Researcher: The target is a bacterial BIG2 domain-containing protein, or possibly one domain of it: MNYQDLGFYYWDVFPKKIKVTRSWWSMSVPLSIRGTPKGELQYETADSSIAWVDWEGRVRLGWRTGATIIMVYDSPSRDSIRYVEIEVIEEYGGGYGEPS

The starting binder is a nanobody, numbered sequentially along its chain: EVQLVESGGGVVQPGGSLRLSCAASGFTLSRVEMYWYRQAAGIERELIASISPDDRTNYVDSVKGRFTISRDNSENTMYLQMNSLRAEDTGLYYCASYLPGPRTRGGYYPYWGQGTLVTVSS

Backbone model:
Amino acid sequence: MNYQDLGFYYWDVFPKKIKVTRSWWSMSVPLSIRGTPKGELQYETADSSIAWVDWEGRVRLGWRTGATIIMVYDSPSRDSIRYVEIEVIEEYGGGYGEPS
Amino acid sequence: EVQLVESGGGVVQPGGSLRLSCAASGFTLSRVEMYWYRQAAGIERELIASISPDDRTNYVDSVKGRFTISRDNSENTMYLQMNSLRAEDTGLYYCASYLPGPRTRGGYYPYWGQGTLVTVSS
């Protein structure tokens, strides 16, 4: 059970799974935080060439298609973790979109 | 210390050409996606081209066919060849990348050069 002290500090991140088409323009997918994390959220990605998290906590696309996991920690002490799965798939015949 | 330094800007007539350079230090340019942006007066910075570690390149429609992004990994330098320049290409040109930052939050941060000015005047 991975919760904060007997339910006093419940928190979670959504969505749990993201599936997006590779696009040239930086698309960002916001993460929704529920409850009360212990502190300032921390972000890491298992394979940042597929997706990464920017300084504002948004999920951004890398340069490769594939699947990876985003790790979200509820504070700098990183005692509590949640996972977001992301899959980036190829788009046929890509044109380039607007600046981000 | 991450540093990006643009050079090669100047004044050119419509139809002319320029080659911009972006010298990178503190990271390996070929391992990350690199970008060129430009900013005209009174307009937000516009992403115009990118190059990926696997050499996939992308361009906005307004420069496609006229601009070519490339890199020289042995010199840790990226280039933007600009041909058939138009008045509307006038602006400050920046190279950029998103890299892991020193923040306690983790995540990636934008790193920019100082920009190099391109003026296309008749």

Modeller: All the structures and binding changes here come from computer prediction rather than laboratory measurement.

Researcher: The first mutant changes binder P to W at position 53, D to W at position 54 and Y to V at position 108. What happens?

Modeller: In CDR2, P53 and D54 rest on target W63. In CDR3, Y108 lies against target S48 and W52, hydrogen-bonds to S48, and pairs its backbone with those of V53 and W55. The mutant scores far below the parent, meaning the best design so far. It has no reliable pose, and the three edits cannot be separated.

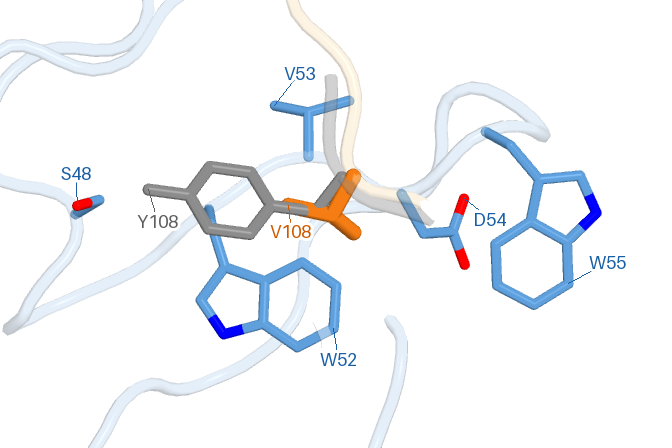
Y to V at position 108 is laid onto the parent's pose near target S48, W52 and W55, with the old side chain gray, the new one orange and target residues blue. Each close-up shows one of several predicted models, with close polar atoms joined by dashes; the text goes by what most predictions agree on, which may be fewer bonds.

Researcher: What about Y to F at position 59, Y to L at position 98 and P to I at position 110?

Modeller: CDR2's Y59 grazes target W24 and Y96. In CDR3, Y98 contacts target W52 and W55, and P110 also meets W55. The combination is computed to be strongly unfavorable, with no dependable placement. Disturbed packing around those tryptophans is one possible cause.

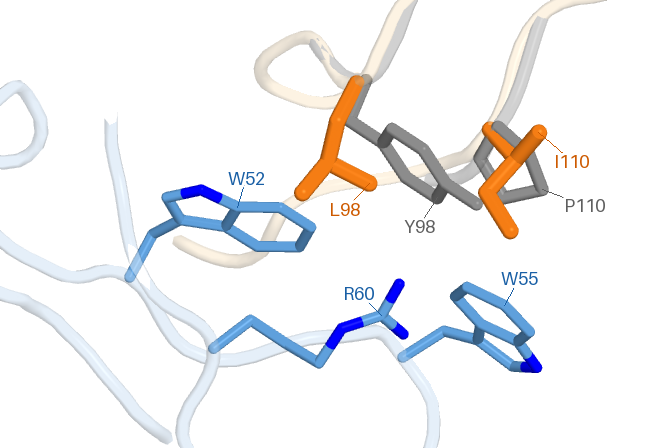
Y to L at position 98 and P to I at position 110 are overlaid on the parent's pose near target W52 and W55.

Researcher: And S to G at position 52, G to F at position 107 and Y to R at position 109?

Modeller: CDR2's S52 touches target W63. In CDR3, G107 skims target Y43 and V53, while Y109 leans on W55. This mutant scores below the parent, and its pose is uncertain. Crowding at 107 or the loss of an aromatic ring at 109 could contribute.

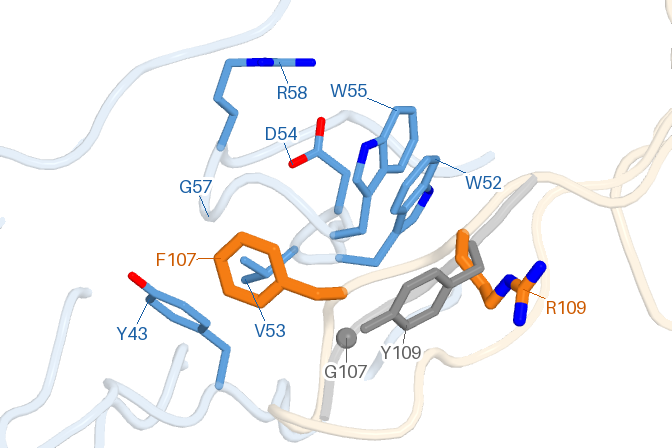
G to F at position 107 and Y to R at position 109 are overlaid on the parent's pose near target Y43, V53 and W55.

Researcher: How does S to I at position 50 fare?

Modeller: CDR2's S50 lies against target W24 and hydrogen-bonds to it. The mutant scores about level with the parent, which stays. Isoleucine keeps the packing without the bond. Binder E33 gains contact with target W63, while framework L47 and V60 lose target W24, and Y108 stops packing against target S48. The hydrogen bond at 50 seems dispensable.

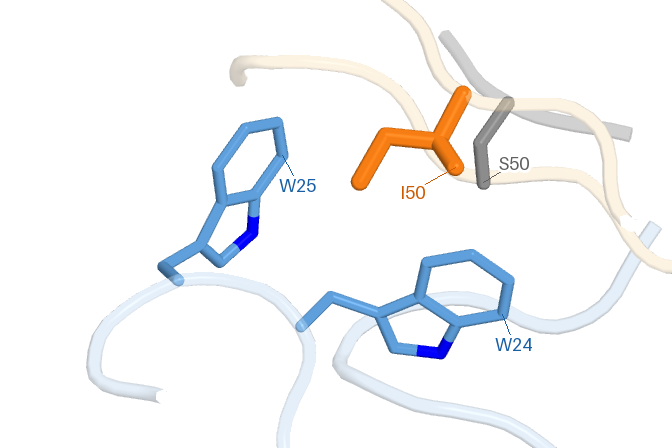
S to I at position 50 is shown with target W24 and W25.

Researcher: What of R to I at position 31, R to Q at position 56 and P to F at position 110?

Modeller: CDR1's R31 brushes target W63, and P110 sits on target W55. CDR2's R56 forms a salt bridge with target E90 but also lies against the like-charged R22. Together the edits are predicted to destabilize the complex greatly. No trustworthy pose emerges to show which is responsible.

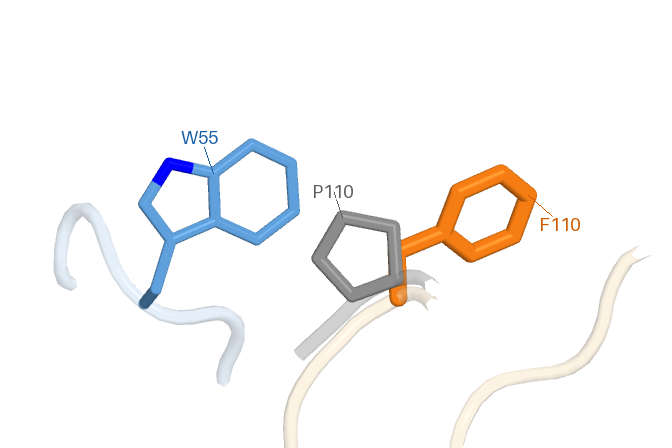
P to F at position 110 is overlaid on the parent's pose beside target W55.

Researcher: And G to P at position 101?

Modeller: G101, in CDR3, has no consistent target contact. The edit is computed to be roughly neutral and is not kept. Proline makes no lasting contact either. Binder Y98 picks up target D54, while V60 and Y108 lose their packing against target W25 and S48, respectively. The loop apparently tolerates stiffening here.

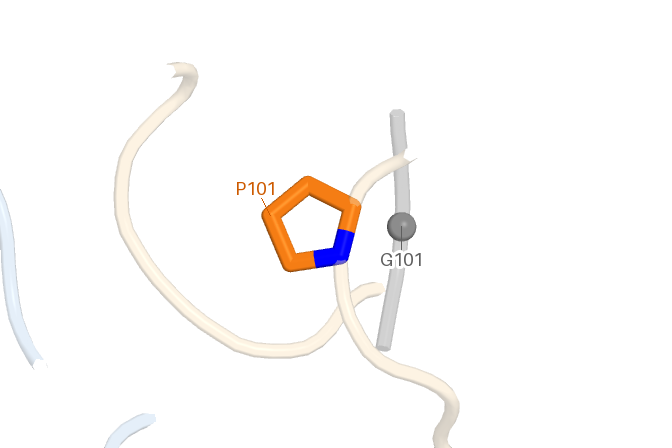
G to P at position 101 is shown with no target residue close enough to draw.

Researcher: What does Y to P at position 109 do?

Modeller: Y109 rests against target W55. The mutant scores far below the parent and cannot be placed reliably. Proline removes both the aromatic ring and a backbone NH, so it may cost packing and distort the neighboring backbone pairing of binder Y108.

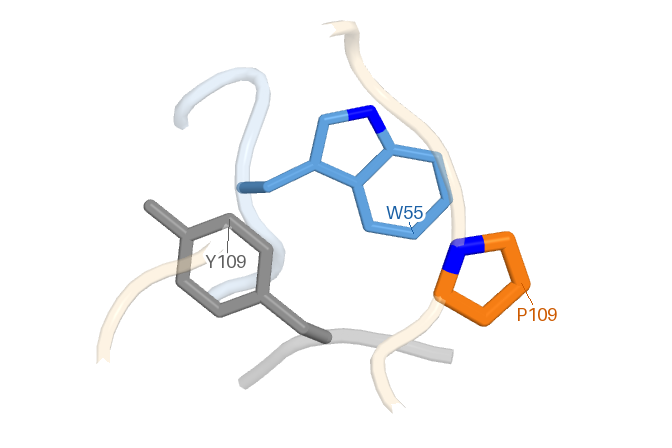
Y to P at position 109 is overlaid on the parent's pose beside target W55.

Researcher: How about N to F at position 58?

Modeller: CDR2's N58 contacts target W24 and Y96. The edit is computed to be unfavorable. Phenylalanine keeps W24 and trades Y96 for W25, an exchange that does not clearly explain the decline.

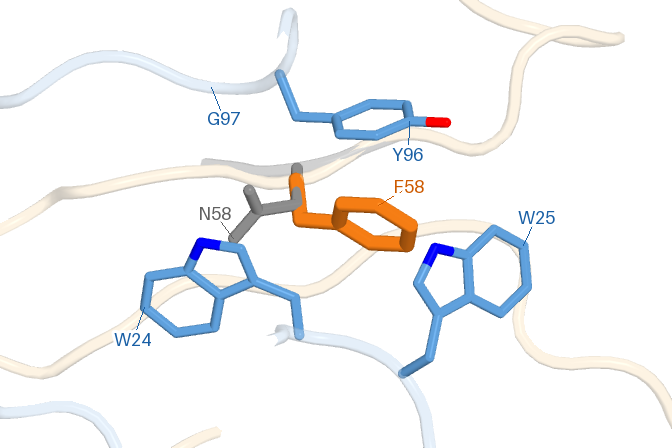
N to F at position 58 is shown with target W24, W25 and Y96.

Researcher: And P to N at position 53?

Modeller: P53 sits against target W63. Replacing it is predicted to destabilize the complex severely, and the pose becomes uncertain. Proline's compact, rigid ring may both fit the tryptophan and shape CDR2, which would be consistent with the earlier mutant carrying tryptophan here.

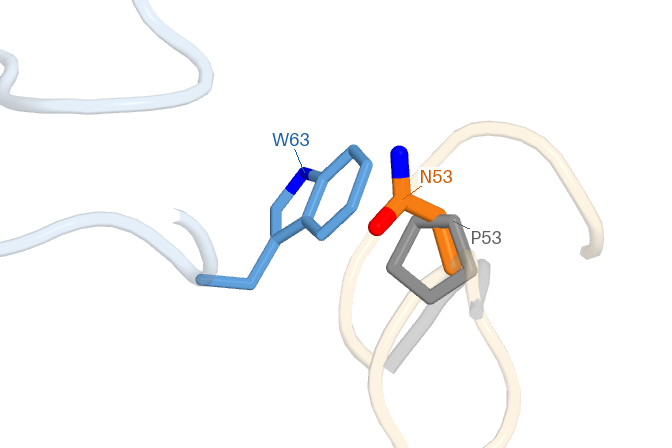
P to N at position 53 is overlaid on the parent's pose beside target W63.

Researcher: What about P to M at position 110?

Modeller: P110 contacts target W55. This mutant scores far below the parent, without a convincing pose. Isoleucine and phenylalanine here accompanied similar drops, but methionine isolates the position. Hydrophobicity alone seems unable to replace proline's shape or backbone constraint.

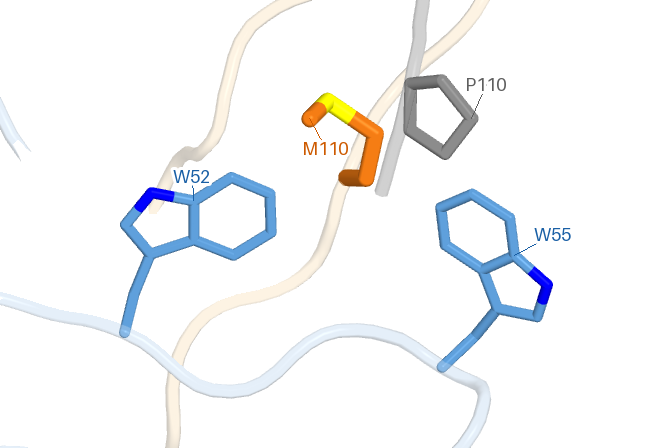
P to M at position 110 is shown with target W52 and W55.

Researcher: What comes of N to D at position 58, Y to P at position 98 and Y to R at position 109?

Modeller: N58 touches target W24 and Y96, Y98 meets target W52 and W55, and Y109 also meets W55. The set is computed to be unfavorable, and its placement is unresolved. Removing two aromatic partners of W55 is a plausible cause, though no edit is isolated.

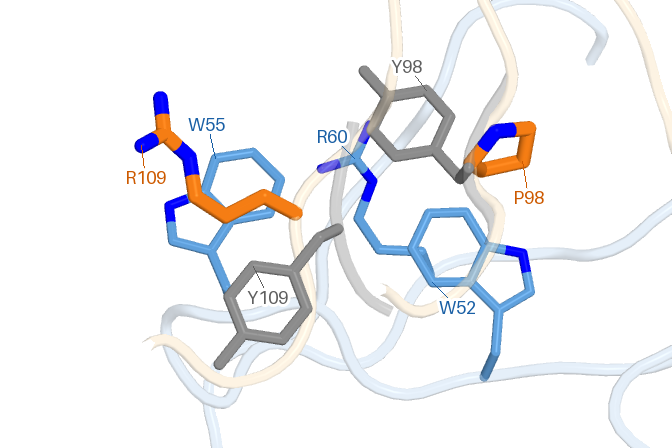
Y to P at position 98 and Y to R at position 109 are overlaid on the parent's pose near target W52 and W55.

Researcher: And S to R at position 50, T to V at position 57 and Y to L at position 98?

Modeller: S50 hydrogen-bonds to target W24, CDR2's T57 just reaches target Y96, and Y98 lies on target W52 and W55. The mutant scores far below the parent, with no reliable pose. Arginine may be too bulky at 50, or leucine may poorly replace the ring at 98.

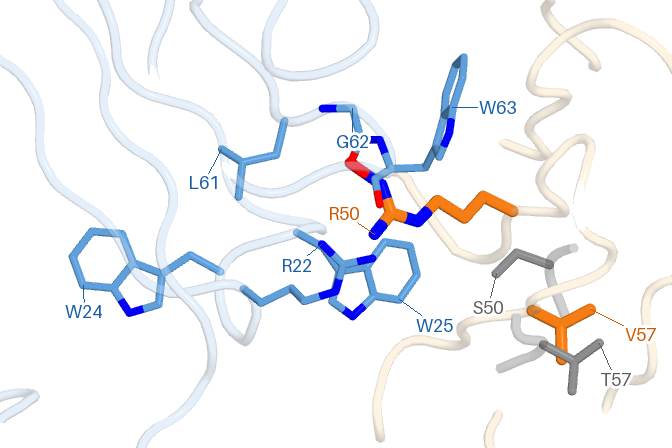
S to R at position 50 and T to V at position 57 are shown with target R22, W24, W25 and W63.

Researcher: What happens with R to G at position 56?

Modeller: R56 pairs with target E90 while pressing against target R22. Predicted stability is essentially unchanged, so the parent stays. Glycine loses both contacts, and the binder shifts: L47, N58 and V60 leave target W24, L47 reaches target S26, and S50 and N58 meet target W25. Relief of charge repulsion may offset the lost salt bridge.

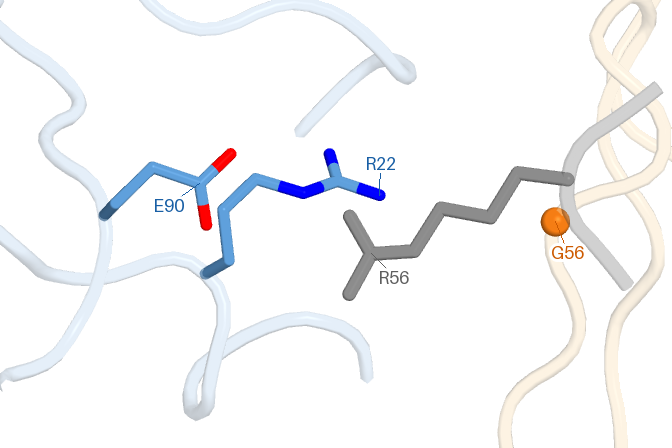
R to G at position 56 is shown with target R22 and E90.

Researcher: How about S to N at position 52?

Modeller: S52 touches target W63. The mutant scores about the same as the parent and is not carried forward. Asparagine retains W63 and hydrogen-bonds to the backbone of target Y96. Binder D55 and R56 gain hydrogen bonds to target S100 and G97, respectively, while R56's charge clash and Y108's packing against target S48 disappear. The new bonds involve the target sequence's possibly flexible tail, which may be why they add little.

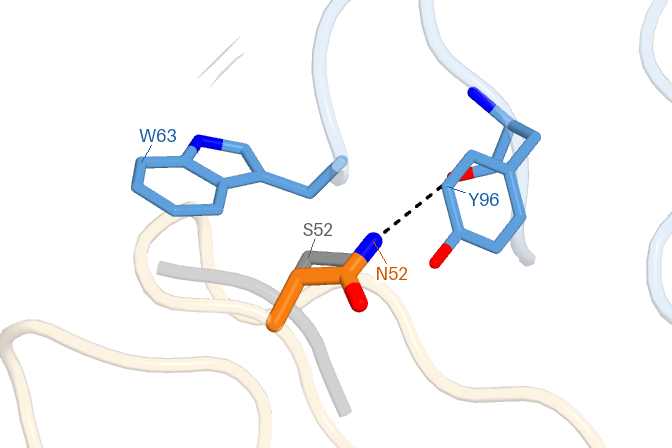
S to N at position 52 is shown with target W63 and Y96.

Researcher: And R to N at position 105?

Modeller: CDR3's R105 lies against target E40 and hydrogen-bonds to the backbone of target W55. The edit is predicted to stabilize the complex greatly, and this mutant becomes the parent. N105 nestles against target Y43 and bonds to it backbone to backbone. The binder also shifts from target W24 toward W25 and S26. Glycine at 56 gives the same exchange without benefit, so the likelier explanation is that the shorter asparagine lets CDR3 pair with the Y43 strand.

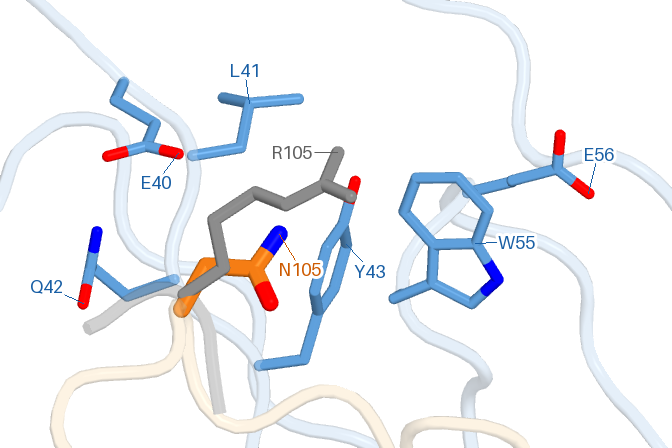
R to N at position 105 is shown with target E40, Y43 and W55.

Researcher: On that parent, what about E to L at position 33, S to A at position 52 and R to G at position 103?

Modeller: CDR1's E33 only grazes target W63, S52 rests on it, and CDR3's R103 has no persistent contact. The mutant scores above the parent, and all three edits are kept. L33 fits against target G62 and W63, A52 retains W63, and G103 still has no regular partner. More nonpolar surroundings probably suit W63, but no single edit can take the credit.

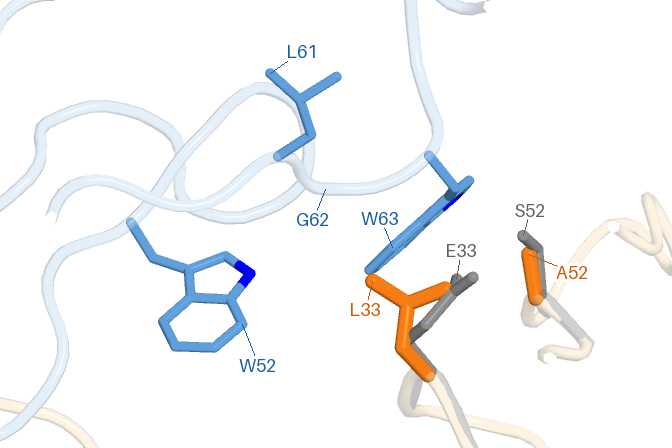
E to L at position 33 and S to A at position 52 are shown with target G62 and W63.

Researcher: Which design is best overall?

Modeller: The one carrying L33, A52, G103 and N105 scores far above the start and has a confidently predicted interface: EVQLVESGGGVVQPGGSLRLSCAASGFTLSRVLMYWYRQAAGIERELIASIAPDDRTNYVDSVKGRFTISRDNSENTMYLQMNSLRAEDTGLYYCASYLPGPGTNGGYYPYWGQGTLVTVSS

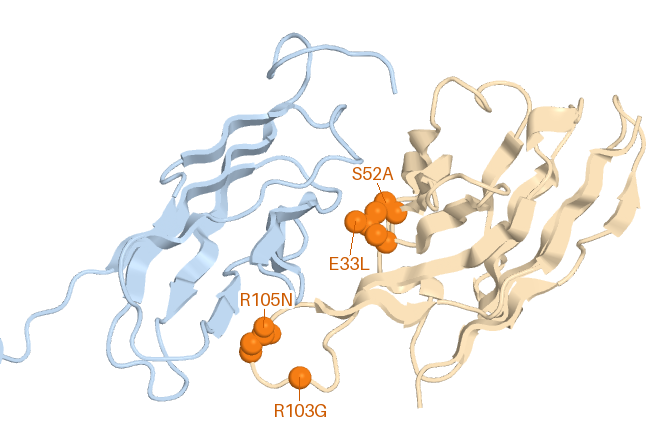
The whole final complex is shown with the target pale blue, the binder pale orange and side chains that differ from the start as orange spheres.

Researcher: What does this target want from a binder?

Modeller: The predictions favor backbone pairing with its strands and close packing around its tryptophans. In CDR3, that means asparagine rather than arginine at 105, pairing with target Y43, and tyrosine at 108, pairing with target V53 and W55. Aromatic Y109 and rigid P110 cover target W55, while Y98 meets target W52 and D54. The case for tyrosine at 98 and 108 rests only on contacts and combined edits.

Around target W63, the predictions favor proline at 53 and, less certainly, nonpolar leucine at 33 and alanine at 52. Binder L47, S50, N58 and V60 cover target W25 in the best design.

They argue against replacing P53 or P110, or putting proline at 109 or phenylalanine at 58. Extra hydrogen bonds to the target's tail bring no clear predicted gain, and the salt bridge from position 56 appears optional.